A methionine on one helix of the target, an HPt domain-containing protein from Zhongshania, lies where the binding loops of a nanobody (VHH) converge. All structures and binding effects described here come from computation rather than experiment.

Target sequence: MSQNNKHTPESIDAQLAELQKGYISKLSEKLQAIMVLWNTYTANKNDADELHKLYRAVHSVAGTSAMLNITEVHQICAEIELILLQMLNPEADEISDHTKLHQLFSQLQILRSNHDFKAMPINLNEHLS

Starting nanobody: QVQLQESGGGLVQAGGSLRLSCAGSGRTSSIGSMAWFRQAPGKEREFVSSIFWGLGITVYRDSVKGRFTIARDNAANAVYLQMNSLKPEDTAVYYCAAKDSKTLDNYWGQGTQVTVSS

Computed backbone of the complex, before any changes:
Amino acid sequence: MSQNNKHTPESIDAQLAELQKGYISKLSEKLQAIMVLWNTYTANKNDADELHKLYRAVHSVAGTSAMLNITEVHQICAEIELILLQMLNPEADEISDHTKLHQLFSQLQILRSNHDFKAMPINLNEHLS
Amino acid sequence: QVQLQESGGGLVQAGGSLRLSCAGSGRTSSIGSMAWFRQAPGKEREFVSSIFWGLGITVYRDSVKGRFTIARDNAANAVYLQMNSLKPEDTAVYYCAAKDSKTLDNYWGQGTQVTVSS
Repeated sequence: MSQNNKHTPESIDAQLAELQKGYISKLSEKLQAIMVLWNTYTANKNDADELHKLYRAVHSVAGTSAMLNITEVHQICAEIELILLQMLNPEADEISDHTKLHQLFSQLQILRSNHDFKAMPINLNEHLS
Repeated sequence: QVQLQESGGGLVQAGGSLRLSCAGSGRTSSIGSMAWFRQAPGKEREFVSSIFWGLGITVYRDSVKGRFTIARDNAANAVYLQMNSLKPEDTAVYYCAAKDSKTLDNYWGQGTQVTVSS
């Protein structure tokens, strides 16, 4: 057993904060990649392969942000994800909510440009019910 | 929607090892993390360890760090907790928990007893 981690009686909060900081440090790059995918999709007239790439990137950021309590990024990406999922359905109406998607991606770009990634504390000792 | 089943608990002498498993069934495709909690008689339930799916990162309570290892089973929506160098203080009912990354719903197993004799 290692003796190197001393004098901290409980380090769960420190571990979680480190995890949040590590994710936040990469988040601007992840959001820029999403913006590139969005622009590529709109330039390629609803290409299905580009839509799948965009969906996967948004899905990943939405889920990780939810788990790490990066609340505003999660909320915006989750809303985008729901719309993209509907667009991926081959029997769904085409091009629904493009106006809303532009608004949501604009909100996301503002967060990215300002590095305004608010992280709420994670409480693992709270009962999960 | 998601059912969790723990296994692997039992009686072991201090210094010994046990491996707990938690298998998930049902709609598990959006589970974002899984965790182990424990509760000793007369005490509040406490966090032991968690693993976050998307990052593959693990978190441990200080009192188990270096002795316990949480890991994802390669073939399933399942995790295990390898418990080495067990102490009587580790005696508790161990619960598996999971959190859905889309709905933020939480799921719990029924628990498995671990008893460490001195």

Residues are numbered sequentially along each chain, without an antibody numbering scheme. The methionine, target M67, meets binder F52 from CDR2 and K99 and S101 from CDR3. F52 also lies against target L16, L19 and L68, while the nanobody's framework covers target I12, L124 and L128. Each round modifies the template, meaning the best design so far.

## Round 1: T58→L and K102→N

Together, T58→L in CDR2 and K102→N in CDR3 are predicted to diminish binding. Binder T58 only grazes target Q15, whereas K102 forms a salt bridge with target E81. Neutral asparagine cannot preserve that charge pairing, a possible cause, but the variant cannot be placed reliably on the target. The template stands.

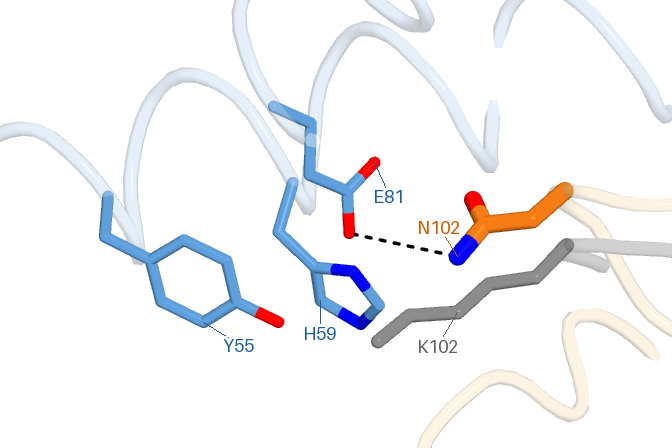
Binder K102→N is shown with the old side chain gray, the new one orange, and target Y55, H59 and E81 blue. Each close-up shows one of several predicted models, with close polar atoms joined by dashes; the discussion ignores those that don't recur across predictions.

## Round 2: A97→Y and K102→N

Pairing A97→Y with K102→N, both in CDR3, is expected to hurt. Binder A97 has no persistent target contact, and the variant's position is uncertain. The repeated loss of lysine casts suspicion on K102→N, although neither round isolates it. Both substitutions are dropped.

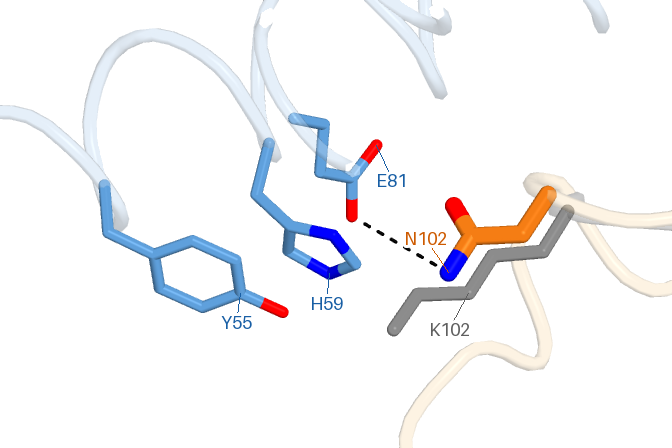
Binder K102→N appears beside target Y55, H59 and E81.

## Round 3: F52→Y and S101→Y

With F52→Y and S101→Y, the modelled interaction gets much weaker, and the template stays. Binder F52 occupies the target's leucine and methionine patch, where an added hydroxyl may be costly to bury. Binder S101 fits against target G63 and M67, where a ring may be too bulky. No dependable complex emerges to distinguish these explanations.

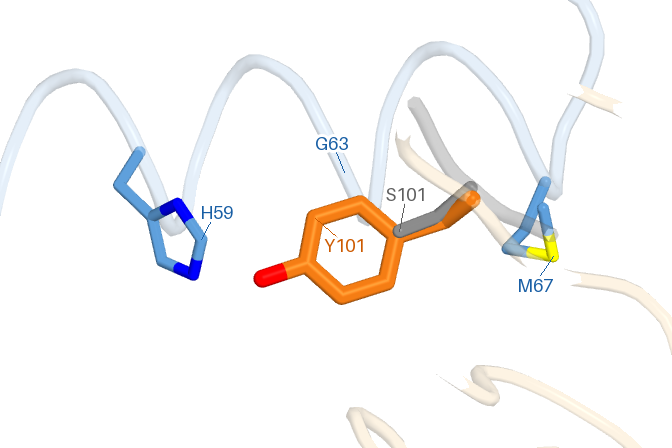
Binder S101→Y is drawn with target H59, G63 and M67.

## Round 4: G54→Y and K102→R

The substitutions G54→Y in CDR2 and K102→R are predicted to boost binding. Where glycine makes no lasting contact, Y54 lies against target H59 and G63 and hydrogen-bonds to H59. Binder R102 keeps the salt bridge to target E81 and adds a hydrogen bond to target Y55. The ring's added surface and arginine's longer reach could each contribute, and both enter the template.

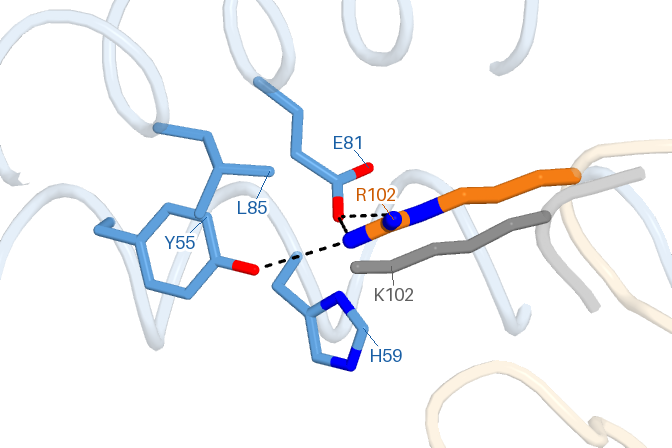
Binder K102→R is shown with target Y55, H59, E81 and L85.

## Round 5: G32→A and S101→L

Combining G32→A in CDR1 with S101→L is expected to hurt considerably. In the template, G32 brushes target M67 and S101 rests on target G63. Glycine lets a partner approach a helix closely, so extra bulk opposite it may force the chains apart, though the variant's placement is too uncertain to tell. Neither substitution is kept.

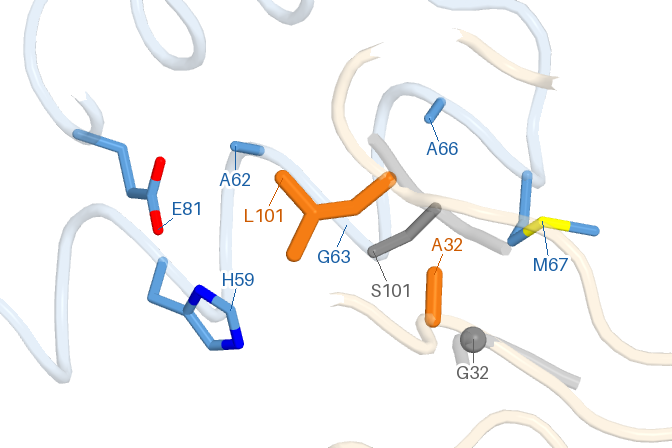
Binder S101→L and G32→A appear with target H59, A62, G63, A66, M67 and E81.

## Round 6: S30→G and Y54→G

After S30→G and Y54→G, the modelled interaction gets weaker. Position 30 in CDR1 has no regular contact in either form. Removing the tyrosine loses its contacts with target H59 and G63, leaving a faint touch on T64. Although binder R102 gains packing against target E81, the result suggests that the ring matters. The template retains S30 and Y54.

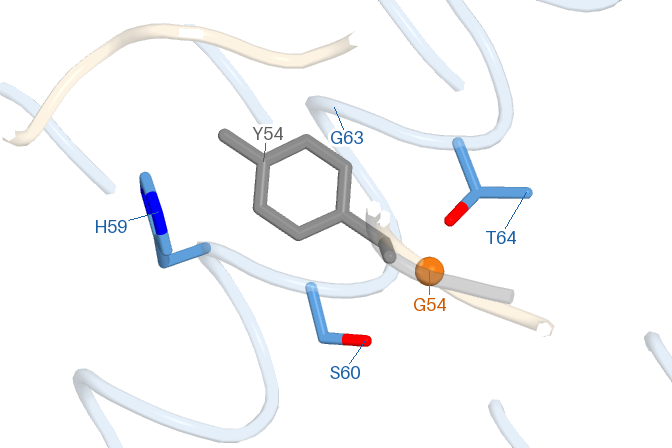
Binder Y54→G is shown beside target H59, S60, G63 and T64.

## Round 7: S29→N and K99→V

Introducing S29→N and K99→V is predicted to diminish binding sharply, so both are discarded. Binder S29 in CDR1 scarcely reaches target H59, but K99 lies against target M67. Short, branched valine may fail to replace lysine's long hydrocarbon stem, although the variant has no well-defined binding position to confirm this.

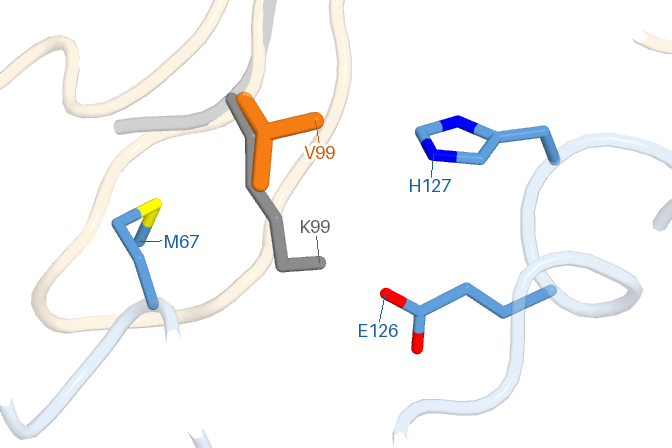
Binder K99→V, with the variant overlaid on the earlier design's pose, is drawn with target M67, E126 and H127.

## Round 8: F52→M and D100→G

The modelled interaction gets far weaker with F52→M and D100→G. Flexible methionine may fill the patch of target L16, L19, M67 and L68 less well than a flat ring. Binder D100 only skims target M67, but glycine there could loosen CDR3. With the variant's placement unresolved, either explanation is possible, and the template stands.

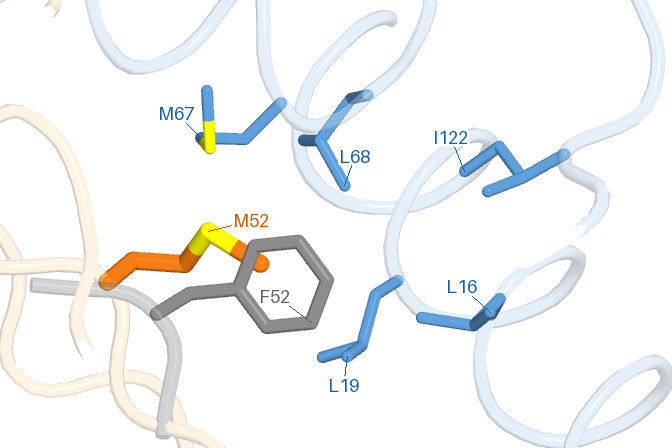
Binder F52→M appears among target L16, L19, M67, L68 and I122.

## Round 9: S29→K and N106→H

Making S29→K and N106→H leaves predicted binding about the same. Position 29 still just grazes target H59. In CDR3, H106 replaces a marginal contact with target H127 by packing and hydrogen bonds with E126 and H127. Such polar contacts may merely repay the cost of displacing water. Neither substitution is adopted.

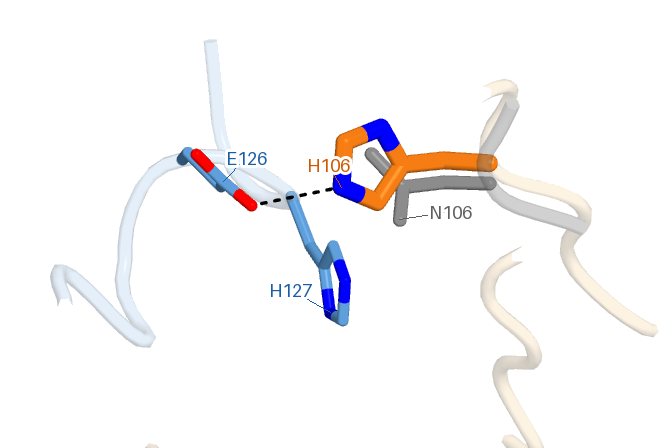
Binder N106→H is shown with target E126 and H127.

## Round 10: W53→L and I57→V

The CDR2 substitutions W53→L and I57→V are expected to help, and both join the template. Neither residue at position 53 holds a target contact, and V57 rests on target L19 just as isoleucine does. A smaller hydrophobic side chain thus appears sufficient there, but the contacts do not explain the gain.

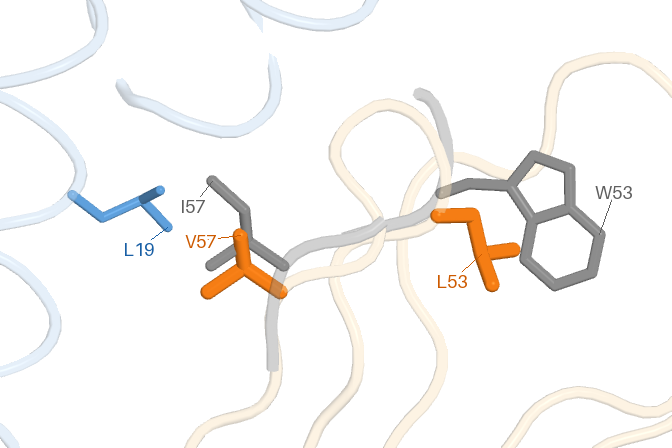
Binder I57→V and W53→L are drawn with target L19.

## Round 11: V59→T and S101→Y

Together, V59→T and S101→Y are predicted to diminish binding greatly. Binder T59 in CDR2 preserves valine's packing against target Q15. Y101 spreads over target H59, A62, G63, A66 and H74 and hydrogen-bonds to H59 and E81, while binder F52 gains target H127. Serine's contact with target M67 disappears, however, so accommodating the ring may disturb the original fit. The template is unchanged.

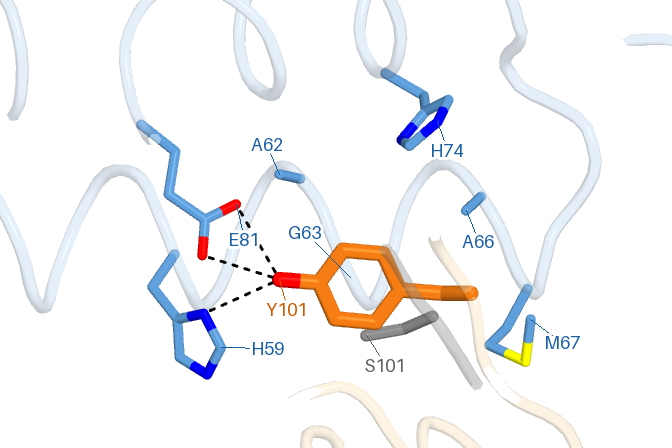
Binder S101→Y appears with target H59, A62, G63, A66, M67, H74 and E81.

## Round 12: T58→A and A97→W

With T58→A and A97→W, the modelled interaction gets stronger, and both are carried forward. Binder position 58 still only brushes target Q15, and position 97 remains without a stable target contact. The contacts offer no explanation; an effect on the nanobody's own packing is one possibility.

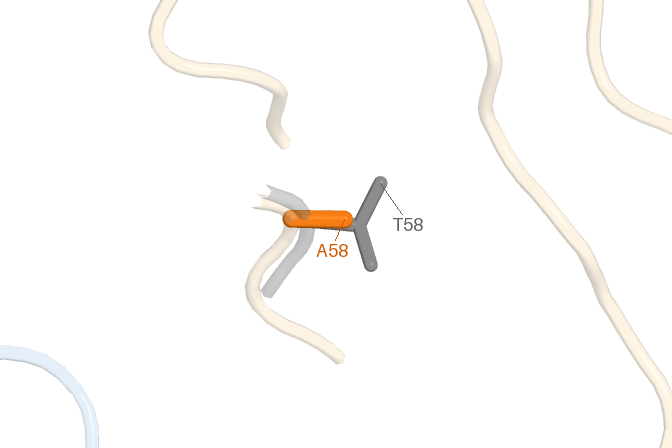
Binder T58→A is shown with no target residue near enough to draw.

## Round 13: S33→N and L104→P

The pair S33→N and L104→P is expected to make little difference. In CDR1, S33 sits against target M67, whereas asparagine only skims M67 and L124. In CDR3, proline gives up leucine's glancing contacts with target A66 and M67. These contacts seem to contribute little, and the template stays.

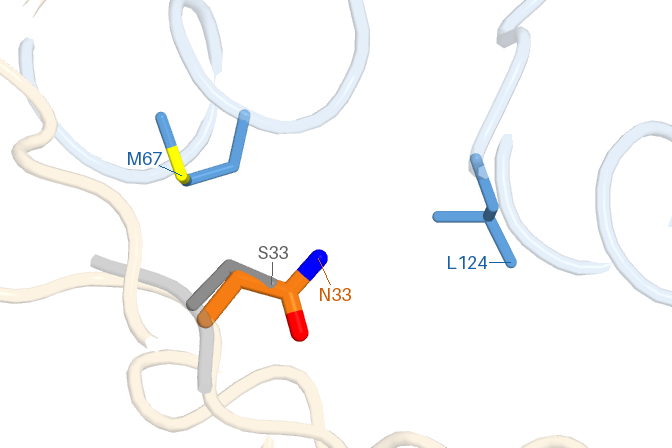
Binder S33→N is drawn beside target M67 and L124.

## Round 14: S50→F and Y54→H

In CDR2, S50→F with Y54→H is expected to hurt badly. F50 turns a slight touch on target L124 into packing. H54 keeps target H59 and G63 but loses T64, which tyrosine covers in the current template. The smaller ring may cover the helix less well, or phenylalanine may crowd its surroundings. Neither is retained.

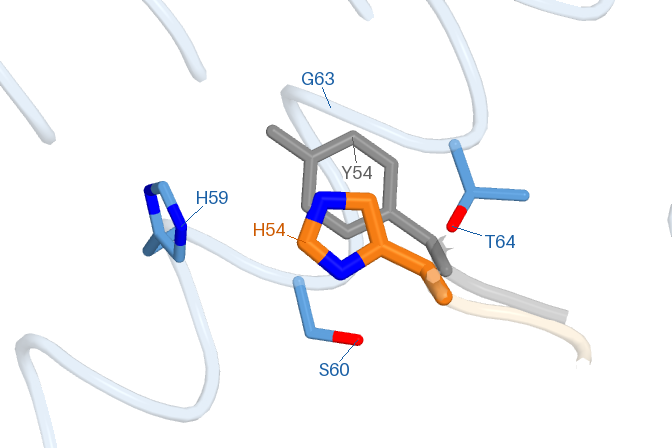
Binder Y54→H appears with target H59, S60, G63 and T64.

## Round 15: S33→V and N106→G

The modelled interaction is essentially unchanged by S33→V and N106→G. Valine lies against target M67 as serine does, and binder position 106 has no sustained contact before or after. Both positions appear tolerant, consistent with rounds 9 and 13. The template keeps S33 and N106.

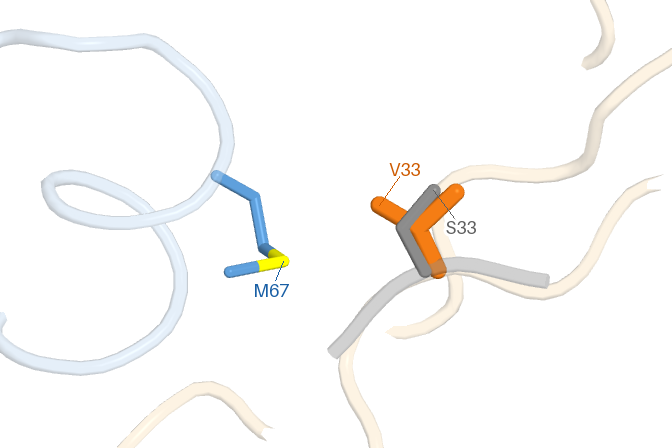
Binder S33→V is shown beside target M67.

## Round 16: K99→S and S101→N

The combination of K99→S and S101→N is predicted to diminish binding severely and is set aside. Both original residues press against target M67, and S101 also meets G63. Shortening one side chain while enlarging the other may spoil CDR3's fit to the helix, though no trustworthy arrangement of the complex is found.

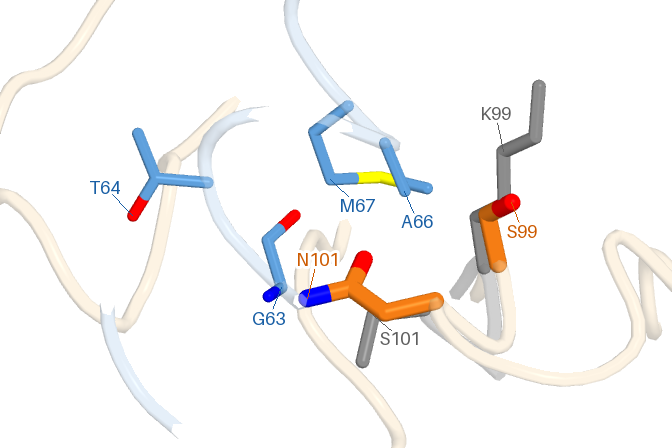
Binder S101→N and K99→S appear with target G63, T64, A66 and M67.

## Round 17: L55→A and S101→Y

Following L55→A and S101→Y, the modelled interaction gets much weaker. Binder L55 in CDR2 covers target L19, Y23 and T64, while alanine hardly reaches T64. Y101 again hydrogen-bonds to target H59 and E81 and packs broadly, this time retaining M67, so losing that contact cannot explain every tyrosine result. Lost leucine packing and strain around the ring are both plausible. The template stands.

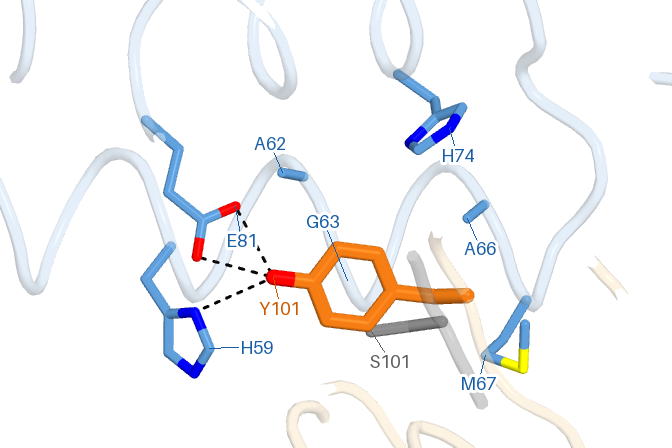
Binder S101→Y is drawn with target H59, A62, G63, A66, M67, H74 and E81.

## Round 18: S101→N and R102→S

Pairing S101→N with R102→S is expected to hurt substantially, and neither is kept. N101 still meets target G63 and M67. R102 has no consistent target contact in this template, nor does its replacement. Elsewhere, binder Y54 loses target T64 and binder L55 gains target L68. This hints at a shifted fit but does not account for so large an effect.

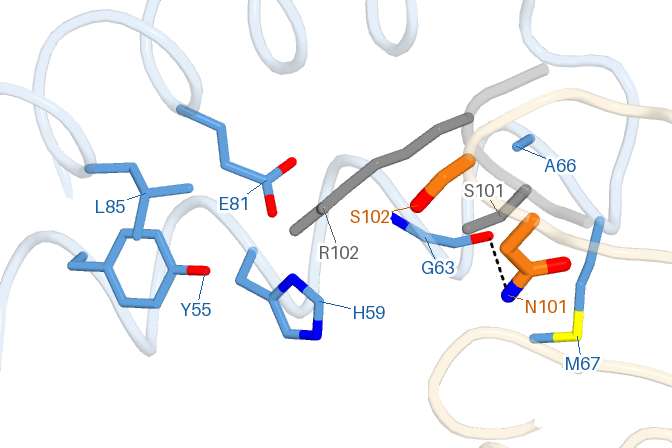
Binder S101→N and R102→S appear with target Y55, H59, G63, A66, M67, E81 and L85.

## The resulting design

The best design is the template from round 12, carrying W53→L, G54→Y, I57→V, T58→A, A97→W and K102→R. It is predicted to bind far better than the starting nanobody, and its interface is modelled with confidence.

Final nanobody: QVQLQESGGGLVQAGGSLRLSCAGSGRTSSIGSMAWFRQAPGKEREFVSSIFLYLGVAVYRDSVKGRFTIARDNAANAVYLQMNSLKPEDTAVYYCWAKDSRTLDNYWGQGTQVTVSS

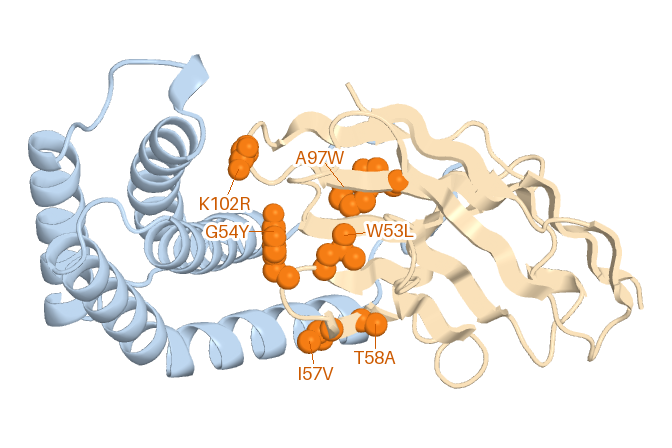
The whole final complex shows the target in pale blue, the binder in pale orange, and side chains that differ from the start as orange spheres.

## What the target wants

The predictions favor hydrophobic coverage of target L16, L19, Y23, M67 and L68, supplied by binder F52, L55 and V57. Beside this patch, they favor tyrosine at binder position 54, lying across target H59, G63 and T64. In CDR3, they favor the long K99 against target M67 and the small S101 against G63 and M67. Lysine or arginine appears preferable at binder position 102, although its salt bridge does not persist in the final model.

The rest of the interface is largely untested. Framework aromatics F37, F47 and W108 cover target I12, L124 and L128, and binder V59 meets target Q15 and L16. The binder's Y60 backbone and D62 hydrogen-bond to target Q15 and S11, respectively.

The clearest thing to avoid is enlarging binder S101: every variant with tyrosine, leucine or asparagine there is predicted to bind much more weakly, even when it gains contacts. Replacing F52 or shortening Y54, L55 or K99 also looks unfavorable, whereas binder positions 33 and 106 tolerate variety. Because substitutions come in pairs, these assignments remain inferences. Predicted gains also arise without new contacts at the substituted positions, so residues just outside the interface deserve attention too.